# Shaping a nanobody against an Hth domain-containing protein

The target is an Hth domain-containing protein from Haloferax sulfurifontis.

Target sequence: MSDGQGHNDYSNTTSTTRSNRSYEDDEFLTAVEMYAPASTREVADEVGCTFRTARTRLERLEAAERIRRKDFDQLTVWLATE

Starting nanobody, numbered sequentially along its chain: QVQLQESGGGLVQAGGSLRLSCAASGSISSIKVMGWYRQAPGKEREFVAGITNRGVASYADSVKGRFTISRDNDTVYLQMNSLKPEDTAVYYCAAYAQRGGDNGDVETYWGQGTQVTVSS

This is the structural model for those sequences.
């Protein structure tokens, strides 16, 4: 019994729906700047994605040198590079 | 330019309590994260607890339920209850902070450490 919710059957509204869509880099960058610093959970909640999605996208942005992280063992925070 | 001054260390019997304090001073625009690390002789420094400017706290597994980190402006505290001999270490305050000025870099600053000794 799986709850596979990878489909938004009829949320064909005029407003943007995030279910089953690609997230843009700016959404993550904005969340990081909003919290300054942001935990991964805070970013996920702000963007409306899973923790794993947020972590993956933040790591990509770090690799692209758009953000940086600071690890305190069990606490990771993210900041814009400037 | 940023200085951290720890206080509150000392000698205490097992089962006892201590409260550490660390005050940040100098040219500081913002302090993003403050926290505590410790190092016992012959061991690597290890994370104890950290807290963000919004109060999001995290703890090492070895201290959960016994230690509480809190923060009031530029001062961080560590309430240490139910102390054990294994908690004996030098405790270092750390701050991830932006120096004063419009575009100061965010860097990690360290205190000089305060000794905590827990006797059996």
């Amino acid at each position: 019994m799986s709850d596979g919710q990878g489909h938004n059957d009829y949320s064909n509204t005029t407003s943007t729906t995030r279910s089953n869509r690609s997230y843009e880099d700016d959404e993550f960058l904005t969340a990081v700047e909003m919290y300054a610093p942001a935990s991964t959970r805070e970013v996920a909640d702000e963007v409306g994605c899973t923790f794993r999605t947020a972590r993956t996208r933040l790591e990509r942005l770090e690799a692209a040198e758009r953000i940086r992280r600071k690890d305190f063992d069990q606490l990771t925070v993210w900041l814009a590079t400037e | 330019q940023v200085q951290l001054q720890e206080s509150g260390g000392g000698l205490v019997q097992a089962g006892g309590s201590l409260r550490l304090s660390c005050a940040a001073s100098g040219s500081i625009s913002s302090i993003k994260v403050m926290g505590w690390y410790r190092q016992a002789p012959g061991k690597e420094r290890e994370f104890v607890a950290g807290i963000t400017n919004r109060g999001v706290a995290s703890y090492a597994d070895s201290v959960k339920g016994r230690f509480t980190i809190s923060r009031d402006n530029d001062t961080v505290y560590l309430q240490m209850n139910s102390l054990k001999p294994e908690d004996t270490a030098v405790y270092y305050c750390a701050a991830y902070a932006q120096r004063g000025g419009d575009n100061g870099d965010v860097e990690t600053y360290w205190g000089q450490g305060t000794q905590v000794t827990v006797s059996s």

Every structure and binding outcome described here comes from computational prediction, not from measurement.

## CDR1 and its neighbouring loops

Problem: The starting nanobody has no reliable placement on the target, so its Lys32 in CDR1 and Tyr96 in CDR3 have no assignable contacts. What does K32L+Y96L do?

Solution: The mutant is predicted to bind more tightly and becomes the template, the design on which further mutations are made. Leu32 rests against target Pro37 and Leu79, and Leu96 against target Phe72. These nonpolar partners plausibly suit leucine better than a charged lysine or a bulky tyrosine, though neither mutation can take the credit alone.

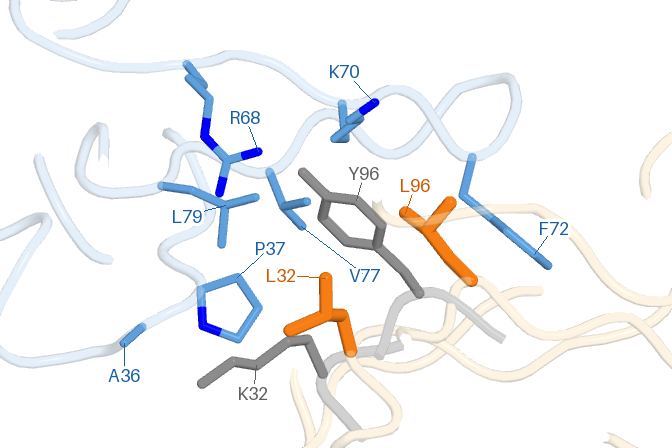
K32L+Y96L near target Pro37, Phe72 and Leu79, with old side chains in gray, new ones in orange and target residues in blue. Throughout, dashed lines are the polar contacts of just the one model drawn; the description keeps to bonds found in a majority of the models.

Problem: Binder Gly35 grazes target Phe72, while binder Thr52 lies at the edge of target Leu75 and Val77. How does G35W+T52L fare?

Solution: It is predicted to weaken binding greatly, and the template stays. The mutant has no dependable docked position. Tryptophan may need more room than exists beside Phe72, or replacing the small, polar threonine may be costly.

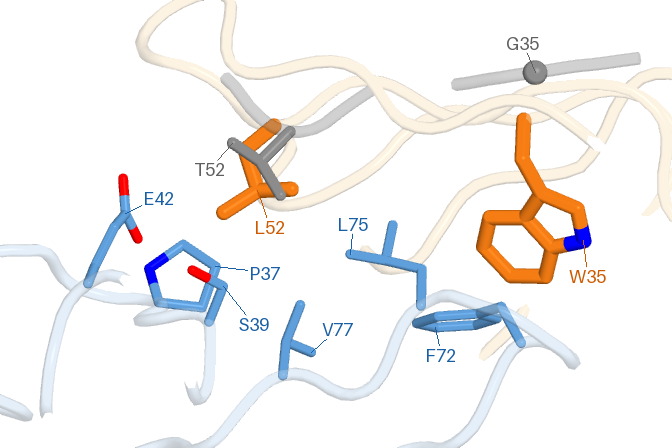
G35W+T52L with target Glu42, Phe72, Leu75 and Val77.

Problem: Neither Asn103 nor Gly104 in the binder's CDR3 keeps a consistent contact with the target. What follows from N103L+G104D?

Solution: The pair is predicted to improve binding and is carried forward. Leu103 brushes target Glu82, and Asp104 just reaches target Arg68. Attraction between aspartate and arginine may contribute, but such light contacts do not fully explain the gain.

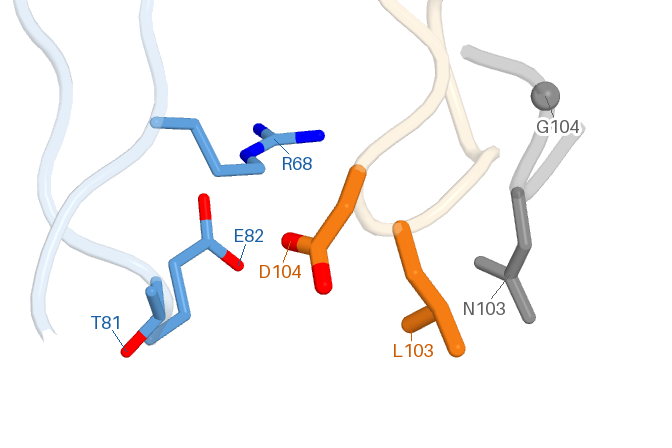
N103L+G104D beside target Arg68, Thr81 and Glu82.

## CDR2 and the surface around target Phe72

Problem: Binder Arg54 forms a salt bridge with target Glu42, lies against Tyr35 and hydrogen-bonds to the backbone of target Tyr35 and Pro37. Binder Ile51 skims target Leu75, and binder Ser58 hydrogen-bonds to target Gln74. What is the effect of I51V+R54K+S58L?

Solution: This mutant is predicted to bind far more weakly and is set aside. No credible complex emerges. Lysine keeps arginine's charge but cannot reproduce its spread of hydrogen bonds, and leucine lacks serine's hydroxyl, so lost polar contacts are one possible cause.

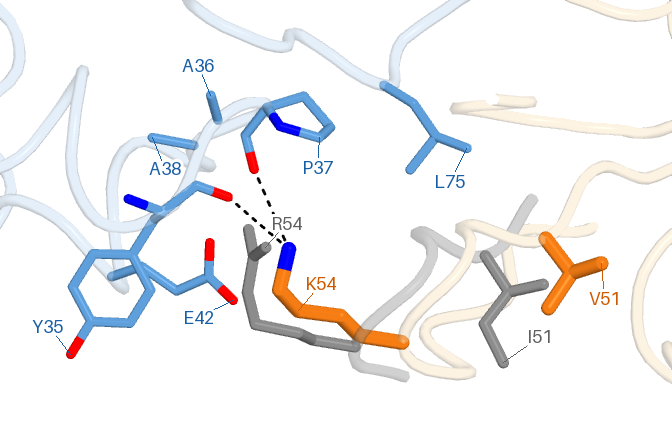
I51V and R54K with target Tyr35, Pro37, Glu42 and Leu75.

Problem: In the current template, Gly35 lightly contacts target Phe72, and Leu96 leans on target Lys70. What happens with G35A+L96F?

Solution: Together they are predicted to impair binding severely, so neither is kept. The nanobody's placement becomes uncertain. Both mutations add bulk near the target strand carrying Lys70 and Phe72, which suggests crowding.

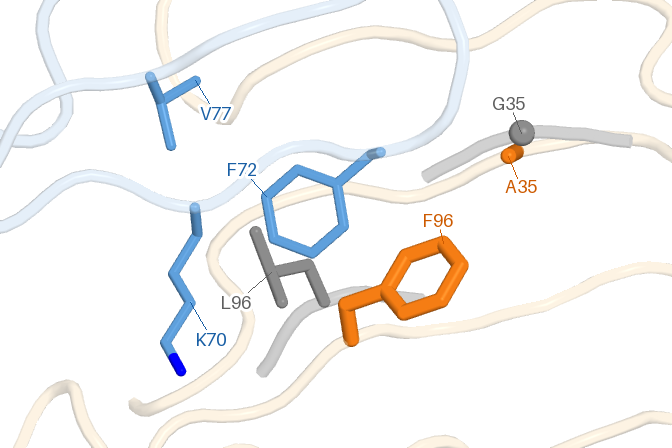
G35A+L96F near target Lys70, Phe72 and Val77.

Problem: Binder Met34 and Gly50 both graze target Phe72, with Gly50 also reaching target Leu75. The backbone of binder Tyr59 hydrogen-bonds to target Gln74. How does M34S+G50L+Y59L compare with the template?

Solution: Much weaker binding is predicted, and the template is unchanged. With no trustworthy arrangement to inspect, the cause is open. Leu50 could obstruct the target's approach, while Ser34 could leave the nanobody's own core poorly filled.

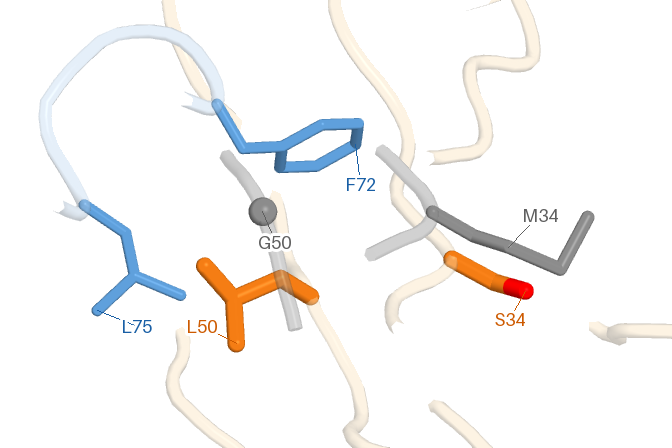
M34S and G50L with target Phe72 and Leu75.

## Around target Pro37 and Lys70

Problem: Binder Asn53 makes glancing contact with target Ala36 and Pro37. Does N53K change anything?

Solution: Predicted binding is about the same, and the template keeps asparagine. Lys53 settles against Pro37, probably through the nonpolar part of its side chain, but the closer contact brings no clear advantage.

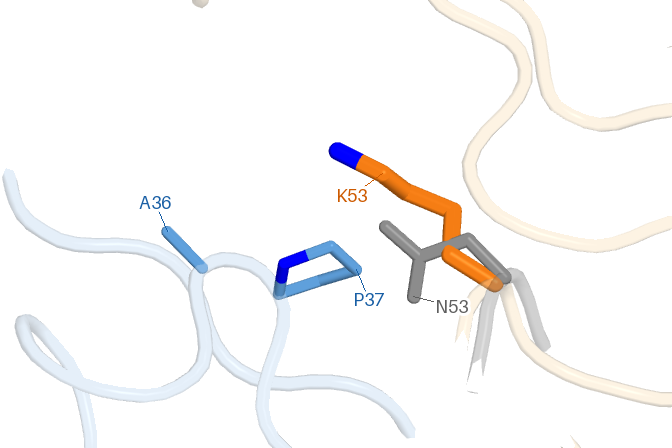
N53K beside target Ala36 and Pro37.

Problem: Ser29 and Ser30 in the binder's CDR1 have no lasting target partners. What comes of S29F+S30R?

Solution: The mutations are predicted to strengthen binding, and both enter the template. Arg30 hydrogen-bonds to the backbone of target Ala36, while Phe29 finds no regular partner. Arginine's longer reach offers a likely explanation, although an indirect effect of Phe29 on the loop cannot be excluded.

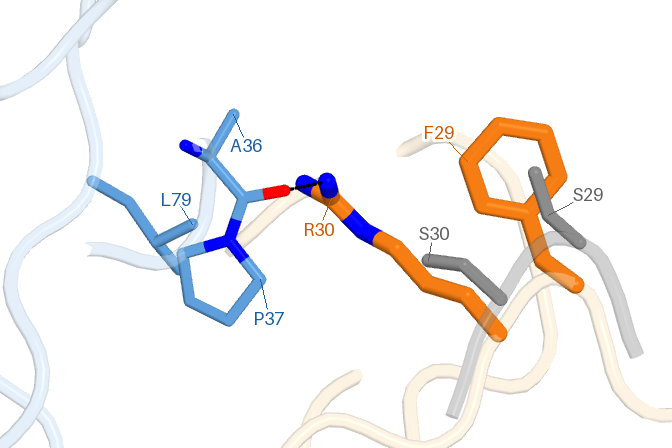
S29F+S30R with target Ala36, Pro37 and Leu79.

Problem: Binder Val106 sits against target Lys70. What does V106T do there?

Solution: It leaves predicted binding essentially unchanged, so the template retains valine. Thr106 also sits against Lys70. The two side chains have similar branched shapes, which may be all this contact requires.

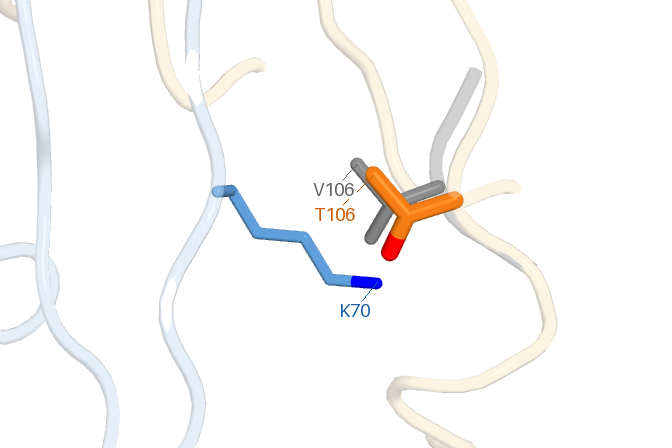
V106T next to target Lys70.

Problem: With binder Gly35 still skimming target Phe72 and binder Val106 against target Lys70, how does G35A+V106L fare?

Solution: The mutant is predicted to bind more weakly and is dropped. Ala35 still only skims Phe72, and Leu106 loosely meets target Arg68, Lys70 and Leu79. Elsewhere, binder Tyr37 loses Phe72, binder Val56 loses target Ser39, and binder Ser58 moves its hydrogen bond to the backbone of target Gln74. Binder Leu96 gains contact with Phe72, and the backbone of binder Leu103 bonds to Arg68. The added bulk seems to nudge the whole interface into a poorer fit.

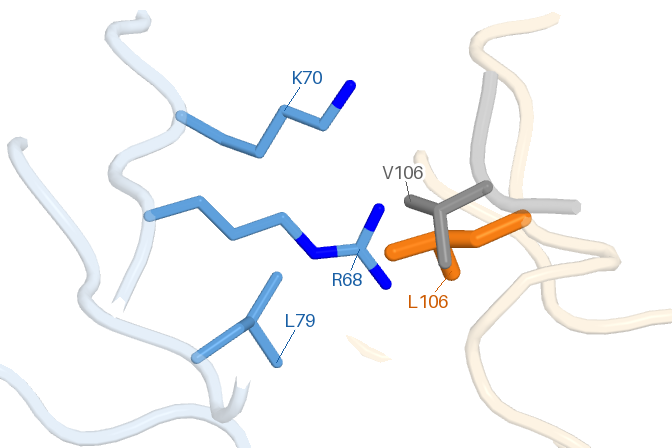
V106L near target Arg68, Lys70 and Leu79, with the old binder laid onto the new pose.

## The CDR2 face, from target Glu42 to Gln74

Problem: Binder Ser58 hydrogen-bonds to target Gln74 and rests on Leu75, while binder Gly35 just reaches target Phe72. What is the result of G35F+S58E?

Solution: The combination is predicted to weaken binding sharply, and the template stands. Phe35 presses against Phe72, and Glu58 forms a salt bridge with target Arg41 while lying along Gln74 and Leu75. However, binder Val33 loses Phe72, binder Val56 loses target Ser39, and the backbone of binder Tyr59 no longer bonds to Gln74. Attractive local contacts apparently come at the expense of the surrounding fit.

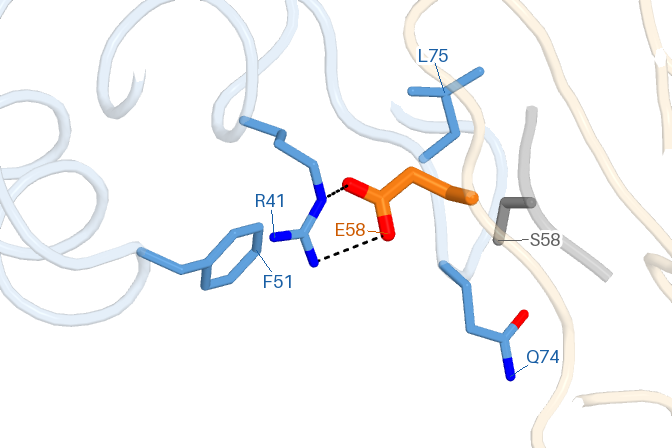
S58E with target Arg41, Gln74 and Leu75.

Problem: Binder Val56 lies against target Ser39 and Glu42. How does the interface respond to V56S?

Solution: This single mutation is predicted to improve binding and joins the template. Ser56 hydrogen-bonds to Ser39 and stays against Glu42. Binder Thr52 also gains a hydrogen bond to Glu42, and binder Arg54 gains one to the backbone of target Met34. A small hydroxyl side chain probably suits this polar patch better than valine and lets its neighbours settle.

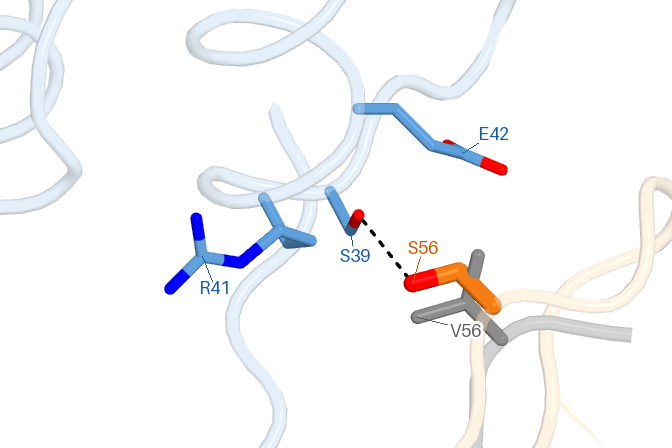
V56S beside target Ser39, Arg41 and Glu42.

Problem: Binder Thr52 now bonds to target Glu42, and binder Arg54 bonds to the target's Met34 backbone while resting on Tyr35. Binder Leu103 lies against target Arg68, Leu79 and Thr81, its backbone bonded to Lys70. What does T52N+R54K+L103D do?

Solution: It is predicted to impair binding greatly and is not adopted. The nanobody no longer docks convincingly. Asn52 and Lys54 may miss the hydrogen-bond geometry of their predecessors, and Asp103 puts a charge where leucine supplies nonpolar contact. These effects cannot be separated.

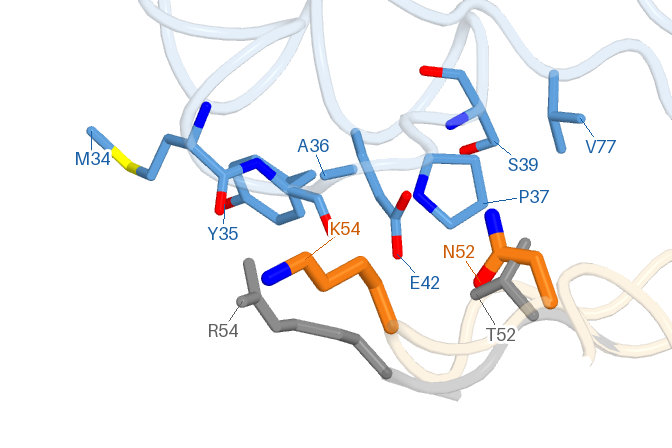
T52N and R54K near target Met34, Tyr35 and Glu42, with the mutant laid onto the earlier design's pose.

Problem: In this template, Arg30 brushes target Ala36 and Leu79, Thr52 hydrogen-bonds to target Glu42, and Leu96 leans on target Lys70. What about R30M+T52R+L96Y?

Solution: The mutant is predicted to bind much more weakly, so the template holds. Its position on the target is unresolved. Although arginine could in principle pair with Glu42, it may be too long for threonine's place, and restoring Tyr96 may add unwanted bulk.

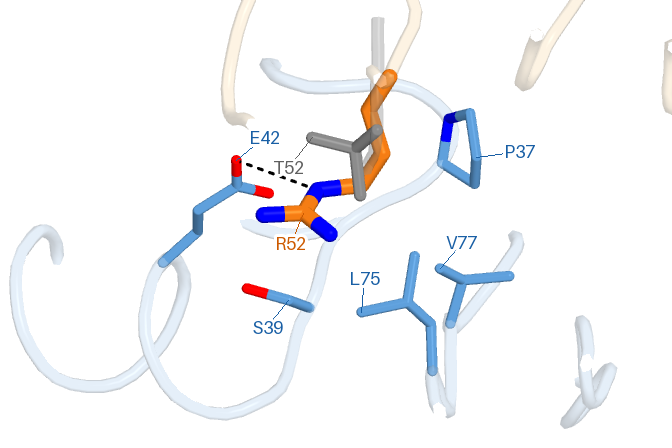
T52R with target Ser39, Glu42, Leu75 and Val77.

Problem: Binder Ser58 retains its hydrogen bond to target Gln74 and its contact with Leu75. What happens with S58V alone?

Solution: No appreciable change in binding is predicted, and serine stays. Val58 nestles against Gln74 and Leu75, and binder Thr52 gains contact with Leu75, while the hydrogen bonds from binder positions 58 and 59 to Gln74 disappear. Nonpolar contact appears to compensate, suggesting that those bonds are not essential in themselves.

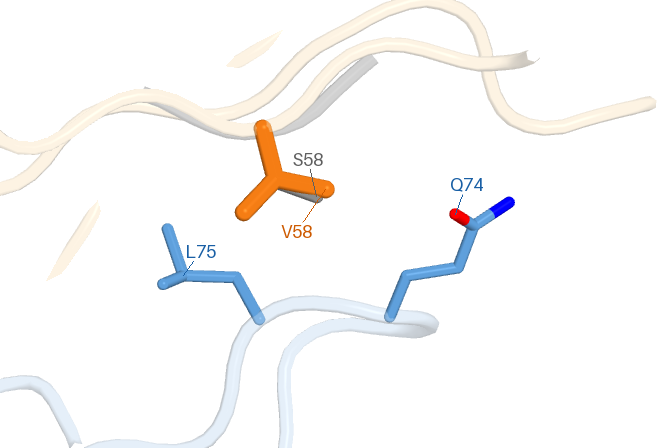
S58V beside target Gln74 and Leu75.

## The target's Pro37 loop and Lys70 strand

Problem: Binder Asn53 lightly touches target Tyr35, Ala36 and Pro37. In CDR3, Asp102 has no stable partner and Val106 meets target Lys70. How does N53P+D102S+V106T fare?

Solution: The trio is predicted to strengthen binding and becomes the template. Pro53 fits against Pro37, Ser102 remains unengaged, and Thr106 keeps the Lys70 contact. V106T alone is neutral in an earlier template, which points toward the other mutations. Since Lys53 also reaches Pro37 without benefit, any help from proline may come from stiffening CDR2. Removing the charge of Asp102 could matter too.

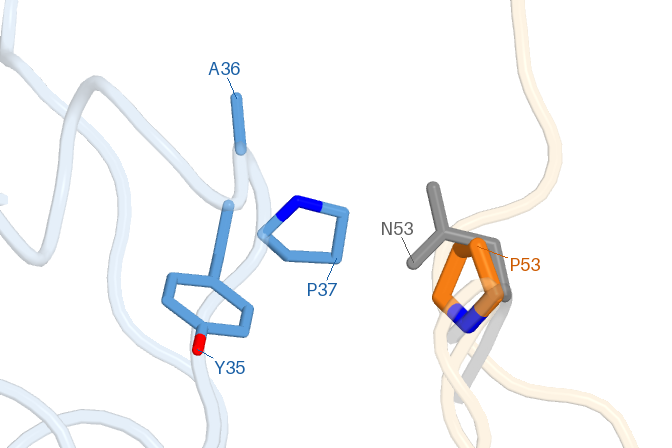
N53P with target Tyr35, Ala36 and Pro37.

Problem: Binder Gly35 grazes target Phe72, binder Leu96 now rests on that same ring, and binder Thr106 contacts target Lys70. What follows from G35N+L96I+T106E?

Solution: These mutations are predicted to weaken binding substantially and are discarded. Asn35 contacts Phe72 and bonds to its backbone, Ile96 meets Lys70 and Phe72, and Glu106 forms salt bridges with target Arg68 and Lys70. Binder Tyr37 also gains a hydrogen bond to target Asp73. Yet binder Val33, Phe47 and Tyr59 lose their respective contacts with target Val77, Phe72 and Gln74. Filling the space at position 35 may again disturb the fit more than new polar bonds can repay.

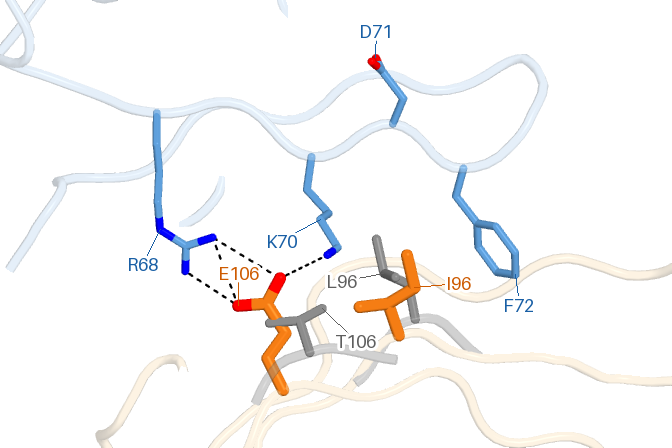
L96I and T106E near target Arg68, Lys70 and Phe72.

Problem: Binder Leu32 and Pro53 both lie against target Pro37, with Leu32 also meeting target Leu79. Binder Ser58 bonds to target Gln74 and touches Leu75. What is the effect of L32K+P53G+S58E?

Solution: Far weaker binding is predicted, and the template is retained. The mutant has no well-defined binding position. Lys32 returns a charge to a nonpolar patch, Gly53 may loosen CDR2, and Glu58 may fit poorly where serine and valine are tolerated. Any of these could contribute.

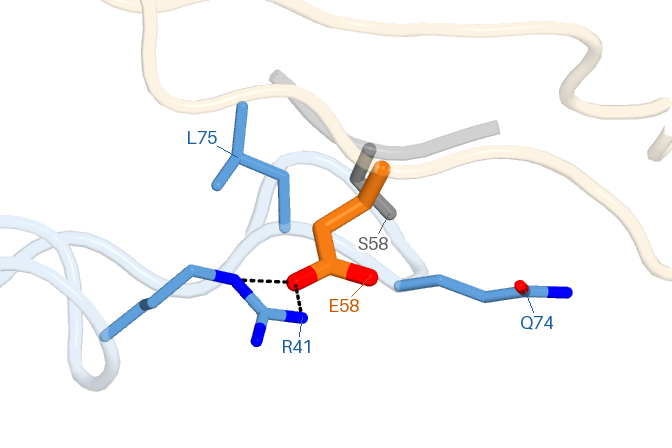
S58E beside target Arg41, Gln74 and Leu75.

## The whole interface

The best design is the template carrying S29F+S30R+K32L+N53P+V56S+Y96L+D102S+N103L+G104D+V106T. It is predicted to bind far more tightly than the starting nanobody, with a confidently modelled interface.

Final sequence: QVQLQESGGGLVQAGGSLRLSCAASGSIFRILVMGWYRQAPGKEREFVAGITPRGSASYADSVKGRFTISRDNDTVYLQMNSLKPEDTAVYYCAALAQRGGSLDDTETYWGQGTQVTVSS

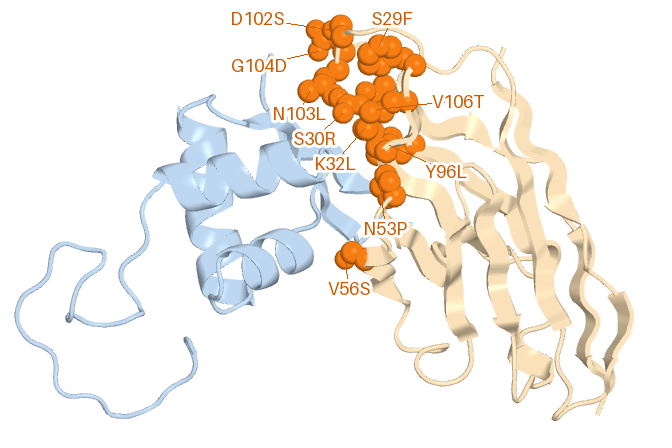
The whole final complex, with the target in pale blue, the binder in pale orange and side chains that differ from the start as orange spheres.

The predictions favor a nonpolar cradle for target Phe72, built from binder Val33, Tyr37, Phe47, Ala94 and Leu96, with Gly35 apparently leaving room for the ring. They also favor nonpolar side chains over target Pro37 and Leu79, supplied by binder Leu32, Pro53 and Leu103.

Around these patches, the favored chemistry is polar. The small hydroxyl side chains of binder Thr52 and Ser56 bond to target Glu42 and Ser39, while binder Arg30 and Arg54 reach the target backbone at Ala36 and Met34. Binder Asp104 pairs with target Arg68, and binder Ser58 and the Tyr59 backbone hold target Gln74. Valine serves about as well as serine at binder position 58, and as threonine at 106.

The predictions disfavor every mutant that replaces binder Gly35, Thr52, Arg54 or Leu96, although each of those replacements comes with other mutations. They also disfavor mutants that gain salt bridges while loosening the cradle around target Phe72.